Interviewer: Let's start with the molecules. The target is RNA 2',3'-cyclic phosphodiesterase from Paenibacillaceae, possibly one domain of it: MSINEDKWRLFIAVPLPPEIKQKLETWCSEQKTRLDFKKWVHTEDYHITVQFLGDTAPGRLDELLAALTRAAKGIIGPLEMEATGIGTFGRPTSPSVLWAGVRGDVAGLESLHSRVTSENRALGFVPEERRFSPHITLARKFREGARLDPAALQTQPDFGRWTADRLVIYRTHMHKRPMYEAVGSALLT
The binder is a 65-residue minibinder, and its starting sequence is: QEEDEDDDYFIDEFINVMMGASPKVQEKGWDLFDEVLSDEFTEESFYRMMRAIYKLIKEDAEENQ

Predicted starting complex, target first:
Amino acid sequence: MSINEDKWRLFIAVPLPPEIKQKLETWCSEQKTRLDFKKWVHTEDYHITVQFLGDTAPGRLDELLAALTRAAKGIIGPLEMEATGIGTFGRPTSPSVLWAGVRGDVAGLESLHSRVTSENRALGFVPEERRFSPHITLARKFREGARLDPAALQTQPDFGRWTADRLVIYRTHMHKRPMYEAVGSALLT
Amino acid sequence: QEEDEDDDYFIDEFINVMMGASPKVQEKGWDLFDEVLSDEFTEESFYRMMRAIYKLIKEDAEENQ
């Protein structure tokens, strides 16, 4: 039993539909023998992060849900999105993450990010001052001593399109797979 | 299966910020991150690093106006 059970590690994200998650999983399964990442994200956990909230008292969930609803209603949504392309981030030969790219109505998604962070600033969550760079994390921590062959990333797959119609607040369970539990949501309309 | 590391959330947050930063800020950010990982990783040391990175991002933006 954790002494911190009255704090939840929360973030806000755009969820992915099952068919997109399945295409991501299939591609990742095919690549595991060629891409030596130590930690592959569980299929149920794929998402597009919008804002990290950190350790949050559960009693604040209602105000966060109200803020999420206000942010969602101001967007012209739902948003037409596409998951496509593959990249890495980190040191060139030993990257920290492998990600899938996000296309489609990225301007709408950026507006959504701005509205979410603005609403949560009033609740004491400090917004980030950098550009929003949406992506879908697939794997973490390329293995020490291994070297990433750039040719392994030559294929730029298309994982498909979907209509993003909601935001979700996820609770992270650091010791579970899958890690993320939906604890609230708001429709984009 | 008790090999779980409690840093996945923090890594994701760091990467999210770094992917939107300039190459100059990214270079410094990696040095700071390596320091946090080589010392005892704590939530406090992580967010101290993040505040330093946000300051670098702000300074970089001001230099490029």
């Amino acid at each position: 039993m954790s002494i911190n059970e009255d704090k939840w590690r929360l973030f806000i994200a755009v969820p992915l539909p099952p068919e997109i998650k399945q295409k991501l999983e299939t591609w990742c399964s095919e690549q595991k023998t060629r891409l030596d990442f130590k930690k592959w994200v569980h299929t149920e956990d794929y998402h597009i992060t919008v804002q990290f909230l950190g350790d949050t008292a559960p009693g604040r969930l209602d105000e966060l849900l109200a803020a999420l609803t206000r942010a969602a209603k101001g967007i012209i949504g739902p948003l037409e999105m596409e998951a496509t392309g593959i990249g890495t981030f980190g040191r060139p030969t030993s990257p920290s993450v492998l990600w899938a790219g996000v296309r489609g109505d990225v301007a709408g998604l950026e507006s959504l990010h701005s509205r979410v962070t603005s609403e949560n600033r009033a609740l004491g969550f400090v917004p980030e001052e950098r550009r929003f760079s949406p992506h879908i994390t697939l794997a973490r921590k390329f293995r020490e001593g291994a070297r990433l062959d750039p040719a392994a990333l030559q294929t730029q797959p298309d994982f498909g399109r979907w209509t993003a119609d909601r935001l979700v607040i996820y609770r992270t369970h650091m010791h579970k797979r899958p890690m993320y539990e939906a604890v609230g949501s708001a429709l984009l309309t | 299966q008790e090999e779980d590391e409690d840093d996945d959330y923090f890594i994701d947050e760091f990467i999210n910020v770094m992917m939107g930063a300039s190459p100059k800020v990214q270079e410094k950010g990696w040095d700071l991150f390596d320091e946090v990982l080589s010392d005892e990783f704590t939530e406090e040391s992580f967010y101290r690093m993040m505040r330093a990175i946000y300051k670098l991002i702000k300074e970089d933006a001001e230099e490029n106006q």
Where on the target does it sit?

Designer: On a surface built from strands and loops. One side is basic, with target residues K39, R140, K141, H175 and R177. Facing it, the binder's first loop and helix 1 carry acids: D6, D7, D8 and D12. Further along helix 1, I15, M18 and M19 meet a nonpolar patch around the target's F89, V97 and W99. Binder Y9 lies among R9, L10, F11 and F52. Helix 2 adds W30 and D34 near F89 and R91, and helix 3 reaches R9 and E128.

Interviewer: Has any of this been measured?

Designer: No. Structures and outcomes alike are computed, and no binding experiment stands behind them.

Interviewer: The first trial pairs E5→L with D8→S. In the starting design, E5 in the loop only grazes K39, while D8 on helix 1 holds salt bridges to K39 and R140. Briefly: both swaps together, and binding?

Designer: Impairs it, by a large predicted margin, so the start stays the current lead. S8 keeps a hydrogen bond to R140 and touches M179, but has no salt bridge; L5 gains a backbone hydrogen bond to K39. Serine's missing charge is a likely factor, though the pair can't be separated.

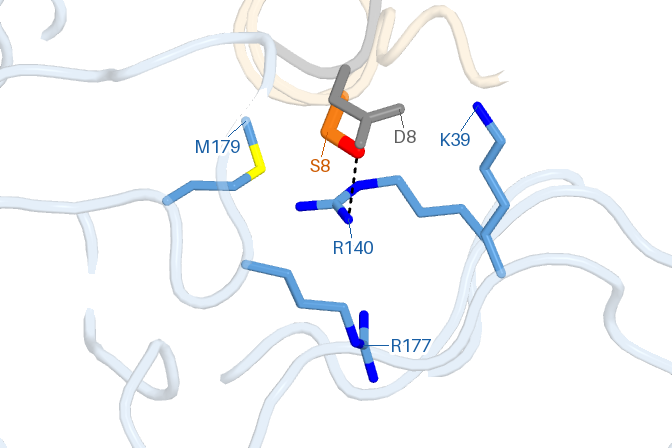
Binder D8→S, old side chain gray and new one orange, with target residues K39, R140, R177 and M179 in blue. These views use one predicted model apiece and draw its polar contacts as dashes; a bond that most other predictions lack is treated as absent in the text.

Interviewer: Next, F10→W with I15→K, both on helix 1. F10 packs against R9, and I15 against F89 and V97. What happens to binding?

Designer: Binding decreases sharply, by prediction, and the lead is unchanged. The model offers no placement of either new side chain that can be trusted. Lysine would bring a charge to a nonpolar spot, which probably hurts, but F10→W may share the blame.

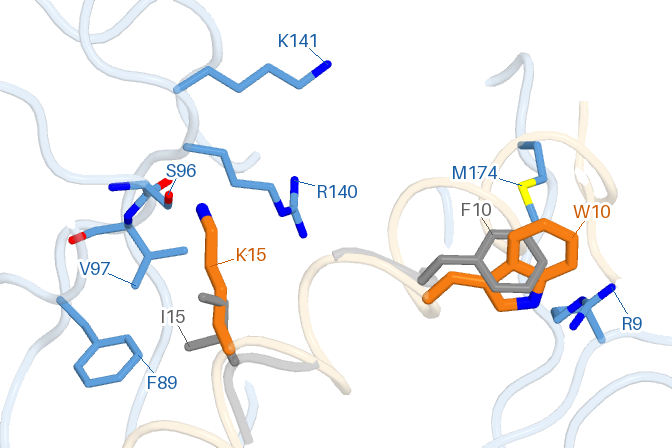
Binder F10→W and I15→K laid onto the earlier design's pose, near target residues R9, F89, V97 and K141.

Interviewer: Same position, milder change: I15→Q, together with K58→Y on helix 3, where K58 has no steady partner. Is that deleterious to binding of the target?

Designer: Yes, deleterious in the prediction, though less severely. The lead holds. Q15 still meets F89 and V97 and adds a hydrogen bond to H135, while Y58 finds no steady partner either. Q26 loses its contact with F89. Perhaps a polar side chain suits this nonpolar patch poorly, but the swaps came as a pair.

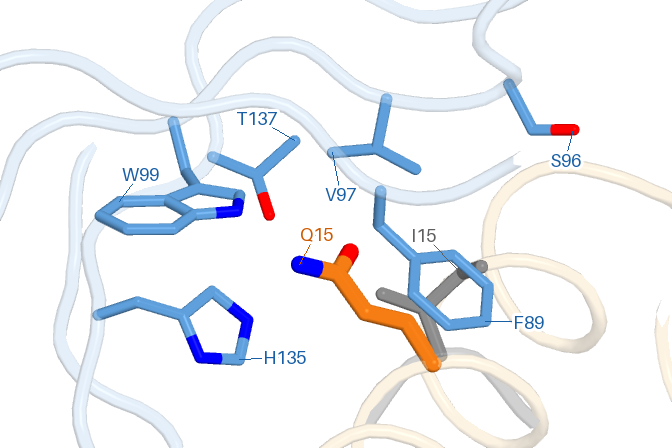
Binder I15→Q beside target residues F89, V97, W99 and H135.

Interviewer: Now a single swap, Y9→W. Y9 packs among R9, L10, F11, F52, T172 and M174, and hydrogen-bonds to the backbone of L10, L53 and G54. What would you expect against the target?

Designer: Expect much weaker binding, likely; the lead stays. The new side chain has no dependable modelled position. Tryptophan is aromatic too, but it is larger and lacks tyrosine's hydroxyl, so it may neither fit this crowded spot nor replace those hydrogen bonds.

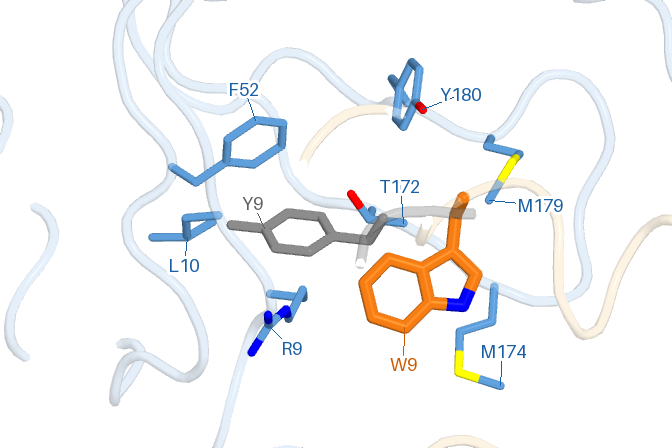
Binder Y9→W among target residues R9, L10, F52, T172 and M174.

Interviewer: G20→A, in the loop after helix 1. G20 makes only slight contact with R130, R131 and S133. How does the variant stack up against the current lead?

Designer: Behind it, by a plain predicted margin, so G20 remains. A20 also makes only slight contact, now with E129, R131 and S133. Those contacts don't explain the loss.

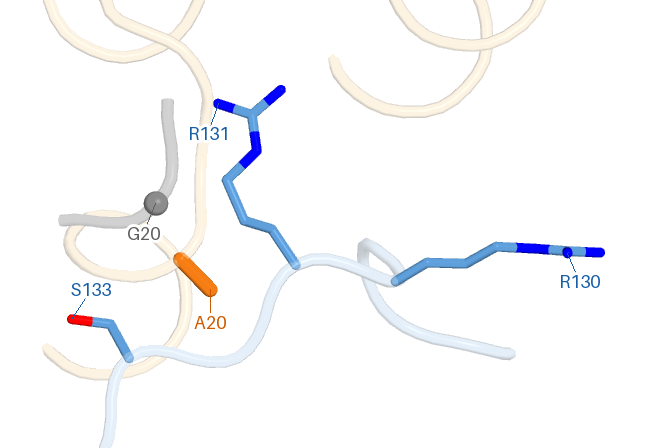
Binder G20→A near target residues R130, R131 and S133.

Interviewer: Back to D8, with its salt bridges to K39 and R140. This trial swaps D8→Q and also D4→E, where D4 has no steady contact. Does the pair confer improved recognition?

Designer: No, predicted recognition worsens greatly, and the lead is kept. Neither new side chain is placed reliably. Glutamine is polar but uncharged, so a lost salt bridge is a plausible cause, with D4→E not ruled out.

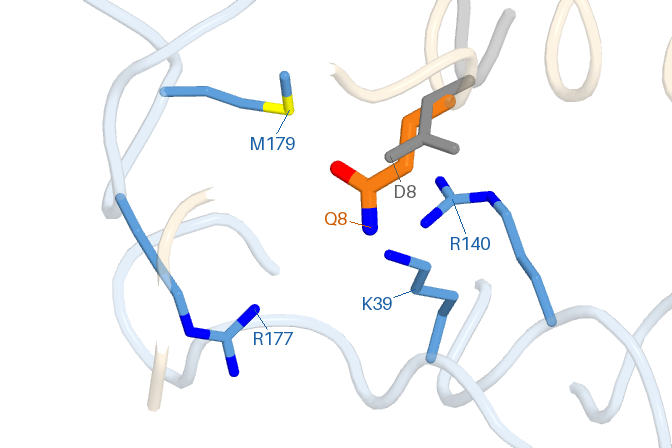
Binder D8→Q facing target residues K39, R140, R177 and M179.

Interviewer: Then keep the charge: D8→E, alongside M19→S. M19 packs on F89, W99 and H135. Briefly, and binding?

Designer: Impairs it, again by a large predicted margin; the lead stands. Both new side chains lack a trustworthy pose. Glutamate preserves the charge at 8, so charge loss there can't be the reason. Serine is smaller and more polar than methionine, which may cost contact with the nonpolar patch, but the longer acid could matter too.

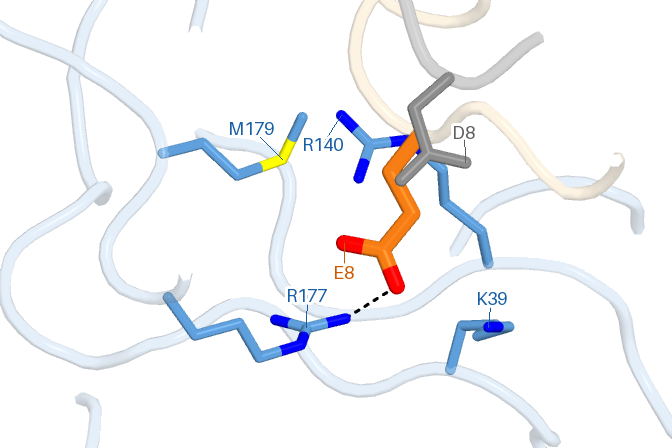
Binder D8→E facing target residues K39, R140, R177 and M179.

Interviewer: D12→S alone. D12 forms a salt bridge with R140 and packs on F52. What happens to binding?

Designer: Binding decreases, and the predicted drop is large. The lead still carries D12. S12 has no reliable modelled contacts, but serine has no charge with which to pair R140, and that is the likely reason.

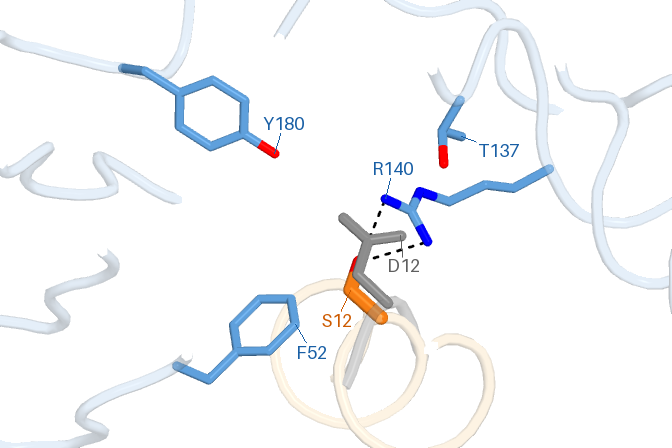
Binder D12→S with target residues F52, T137, R140 and Y180.

Interviewer: M19→V, on its own this time. M19 touches F89, W99 and H135. Is the swap deleterious?

Designer: Yes, plainly so in the prediction, and M19 stays in the lead. V19 keeps F89 and picks up S133, but W99 and H135 drop away. Valine is nonpolar yet smaller, so it probably covers less of the patch.

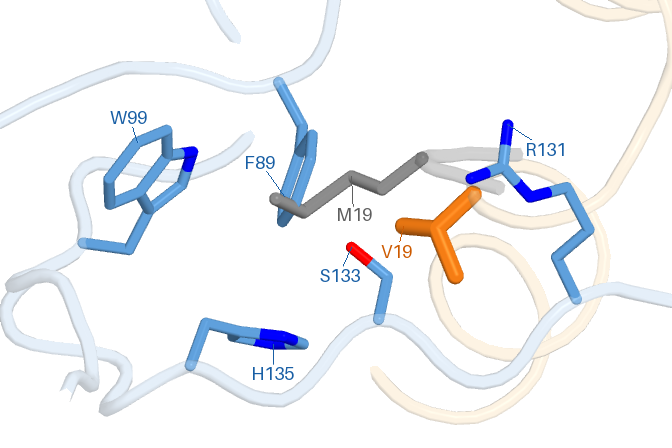
Binder M19→V near target residues F89, W99, S133 and H135.

Interviewer: G20→A returns, now with V17→A. V17 has no steady target contact, and G20 makes only slight ones. What would you expect?

Designer: Expect far weaker binding, likely, with no change of lead. The modelled positions of both alanines are unreliable. G20→A alone was already unfavorable; why the pair fares so badly isn't clear from the contacts.

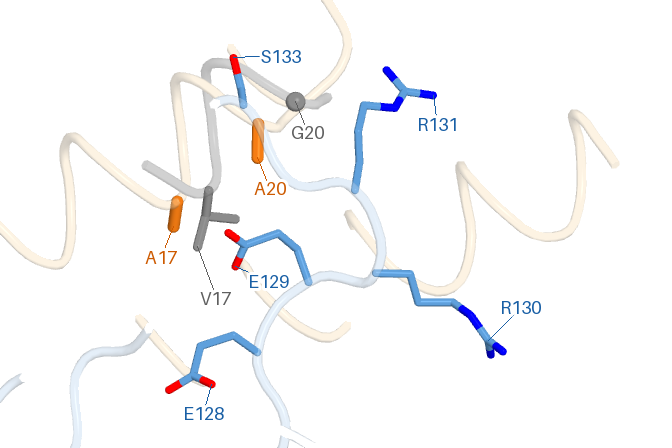
Binder V17→A and G20→A near target residues E128, E129, R130, R131 and S133.

Interviewer: G20→P, with K58→R. G20 still only grazes the arginines and S133, and K58 has no steady partner. How does this variant compare with the current lead?

Designer: Ahead of it, by a plain predicted margin, so both swaps carry forward. P20 packs on R131 and S133 and makes a backbone hydrogen bond to R131. R58 forms a salt bridge with E128. Opposite charges probably help at 58, and the added loop contacts may help at 20, but the shares can't be divided.

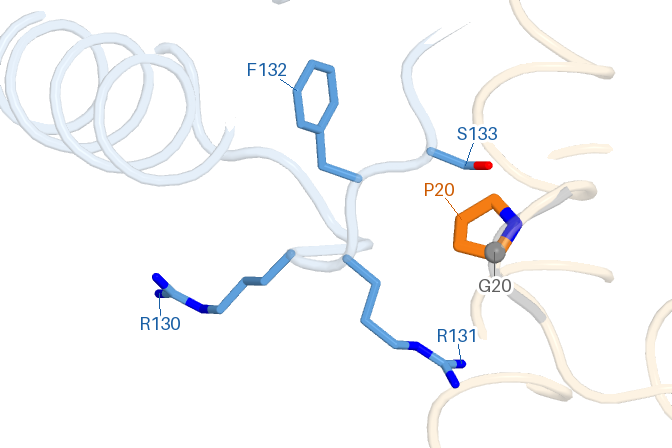
Binder G20→P beside target residues R130, R131, F132 and S133.

Interviewer: Building on that: E5→D and N16→H. In the new lead, E5 has a backbone hydrogen bond to K39, and N16 packs on T49 and F52. Does the pair confer improved recognition?

Designer: Yes, predicted recognition plainly improves, and this becomes the current lead. H16 packs on F52 and F132, giving up T49. D5 only grazes K39 and K141. Histidine's aromatic ring may suit the two phenylalanines, though E5→D can't be excluded as a contributor.

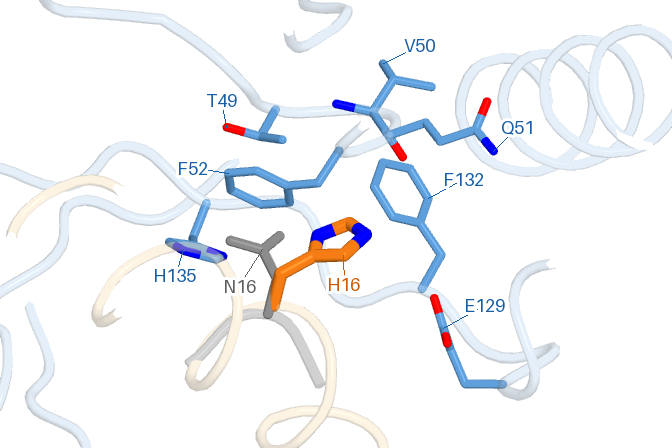
Binder N16→H with target residues T49, F52, F132 and H135.

Interviewer: I15→V. I15 packs on F89 and V97. Briefly, and binding?

Designer: No real effect is predicted, so the lead keeps I15. V15 touches the same two residues. Both side chains are nonpolar, which probably explains the tie.

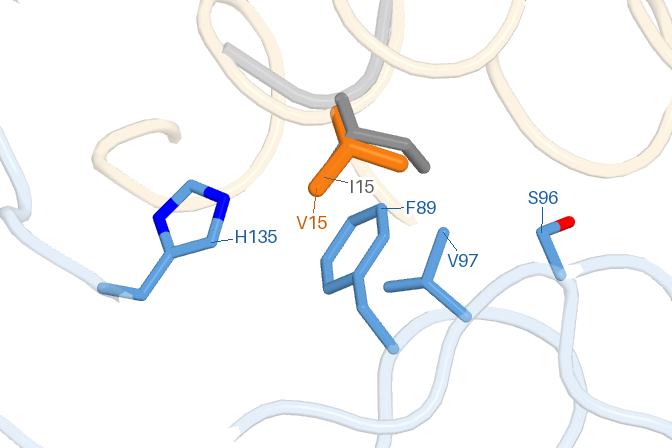
Binder I15→V against target residues F89, S96, V97 and H135.

Interviewer: I11→R, where I11 packs on K141. What happens to binding?

Designer: Binding stays about put, by prediction, and I11 is retained. R11 gains a hydrogen bond to S96 but sits near K141, a like charge. D7 also loses its salt bridge with K39. Gains and losses may roughly cancel.

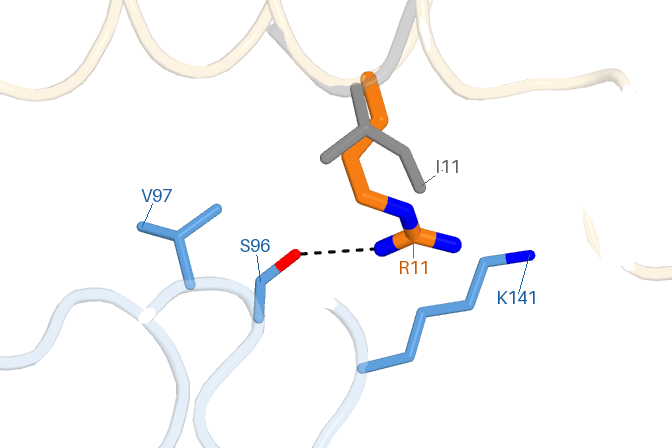
Binder I11→R near target residues S96, V97 and K141.

Interviewer: W30→L, on helix 2. W30 packs on F89, G90 and S96. Is that deleterious?

Designer: No; it is advantageous, by a plain predicted margin, and it joins the lead. L30 keeps F89 and G90, releases S96, and makes a backbone hydrogen bond to R91. Leucine is smaller but still nonpolar, so it may suit F89 without needing tryptophan's bulk.

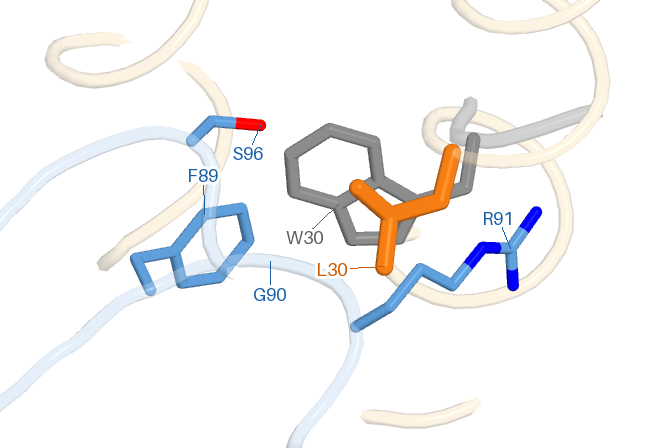
Binder W30→L with target residues F89, G90, R91 and S96.

Interviewer: So which design finishes best?

Designer: This last one, carrying E5→D, N16→H, G20→P, W30→L and K58→R. It is predicted to bind far better than the start, with a confidently modelled interface. Its sequence is: QEEDDDDDYFIDEFIHVMMPASPKVQEKGLDLFDEVLSDEFTEESFYRMMRAIYKLIREDAEENQ

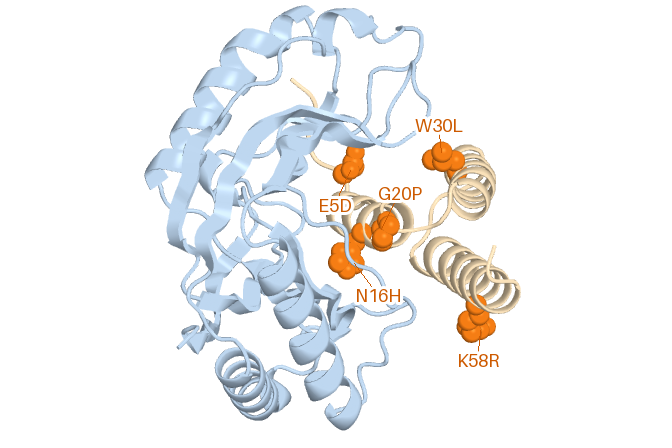
The whole final complex, target pale blue and binder pale orange, with the side chains that differ from the start as orange spheres.

Interviewer: What does this target want from a binder?

Designer: The predictions favor acids facing the basic side. D12 has the clearest support: removing its charge alone costs a great deal. D8 looks important too, since serine, glutamine and even glutamate all accompany large losses, but each came with another swap. In the final model, D5, D6 and D7 also meet K39, K141 or H175.

Interviewer: And away from the charges?

Designer: Keep tyrosine at 9; tryptophan is strongly disfavored. Position 15 wants a nonpolar side chain, isoleucine or valine, and the trials with lysine or glutamine there did worse. Position 19 favors methionine over smaller valine. At 30, leucine is preferred to tryptophan. Histidine at 16, proline at 20 and arginine at 58, opposite E128, all look favorable, with the caveat that each arrived in a pair. Alanine at 20 is best avoided, and position 11 seems tolerant, at least of arginine.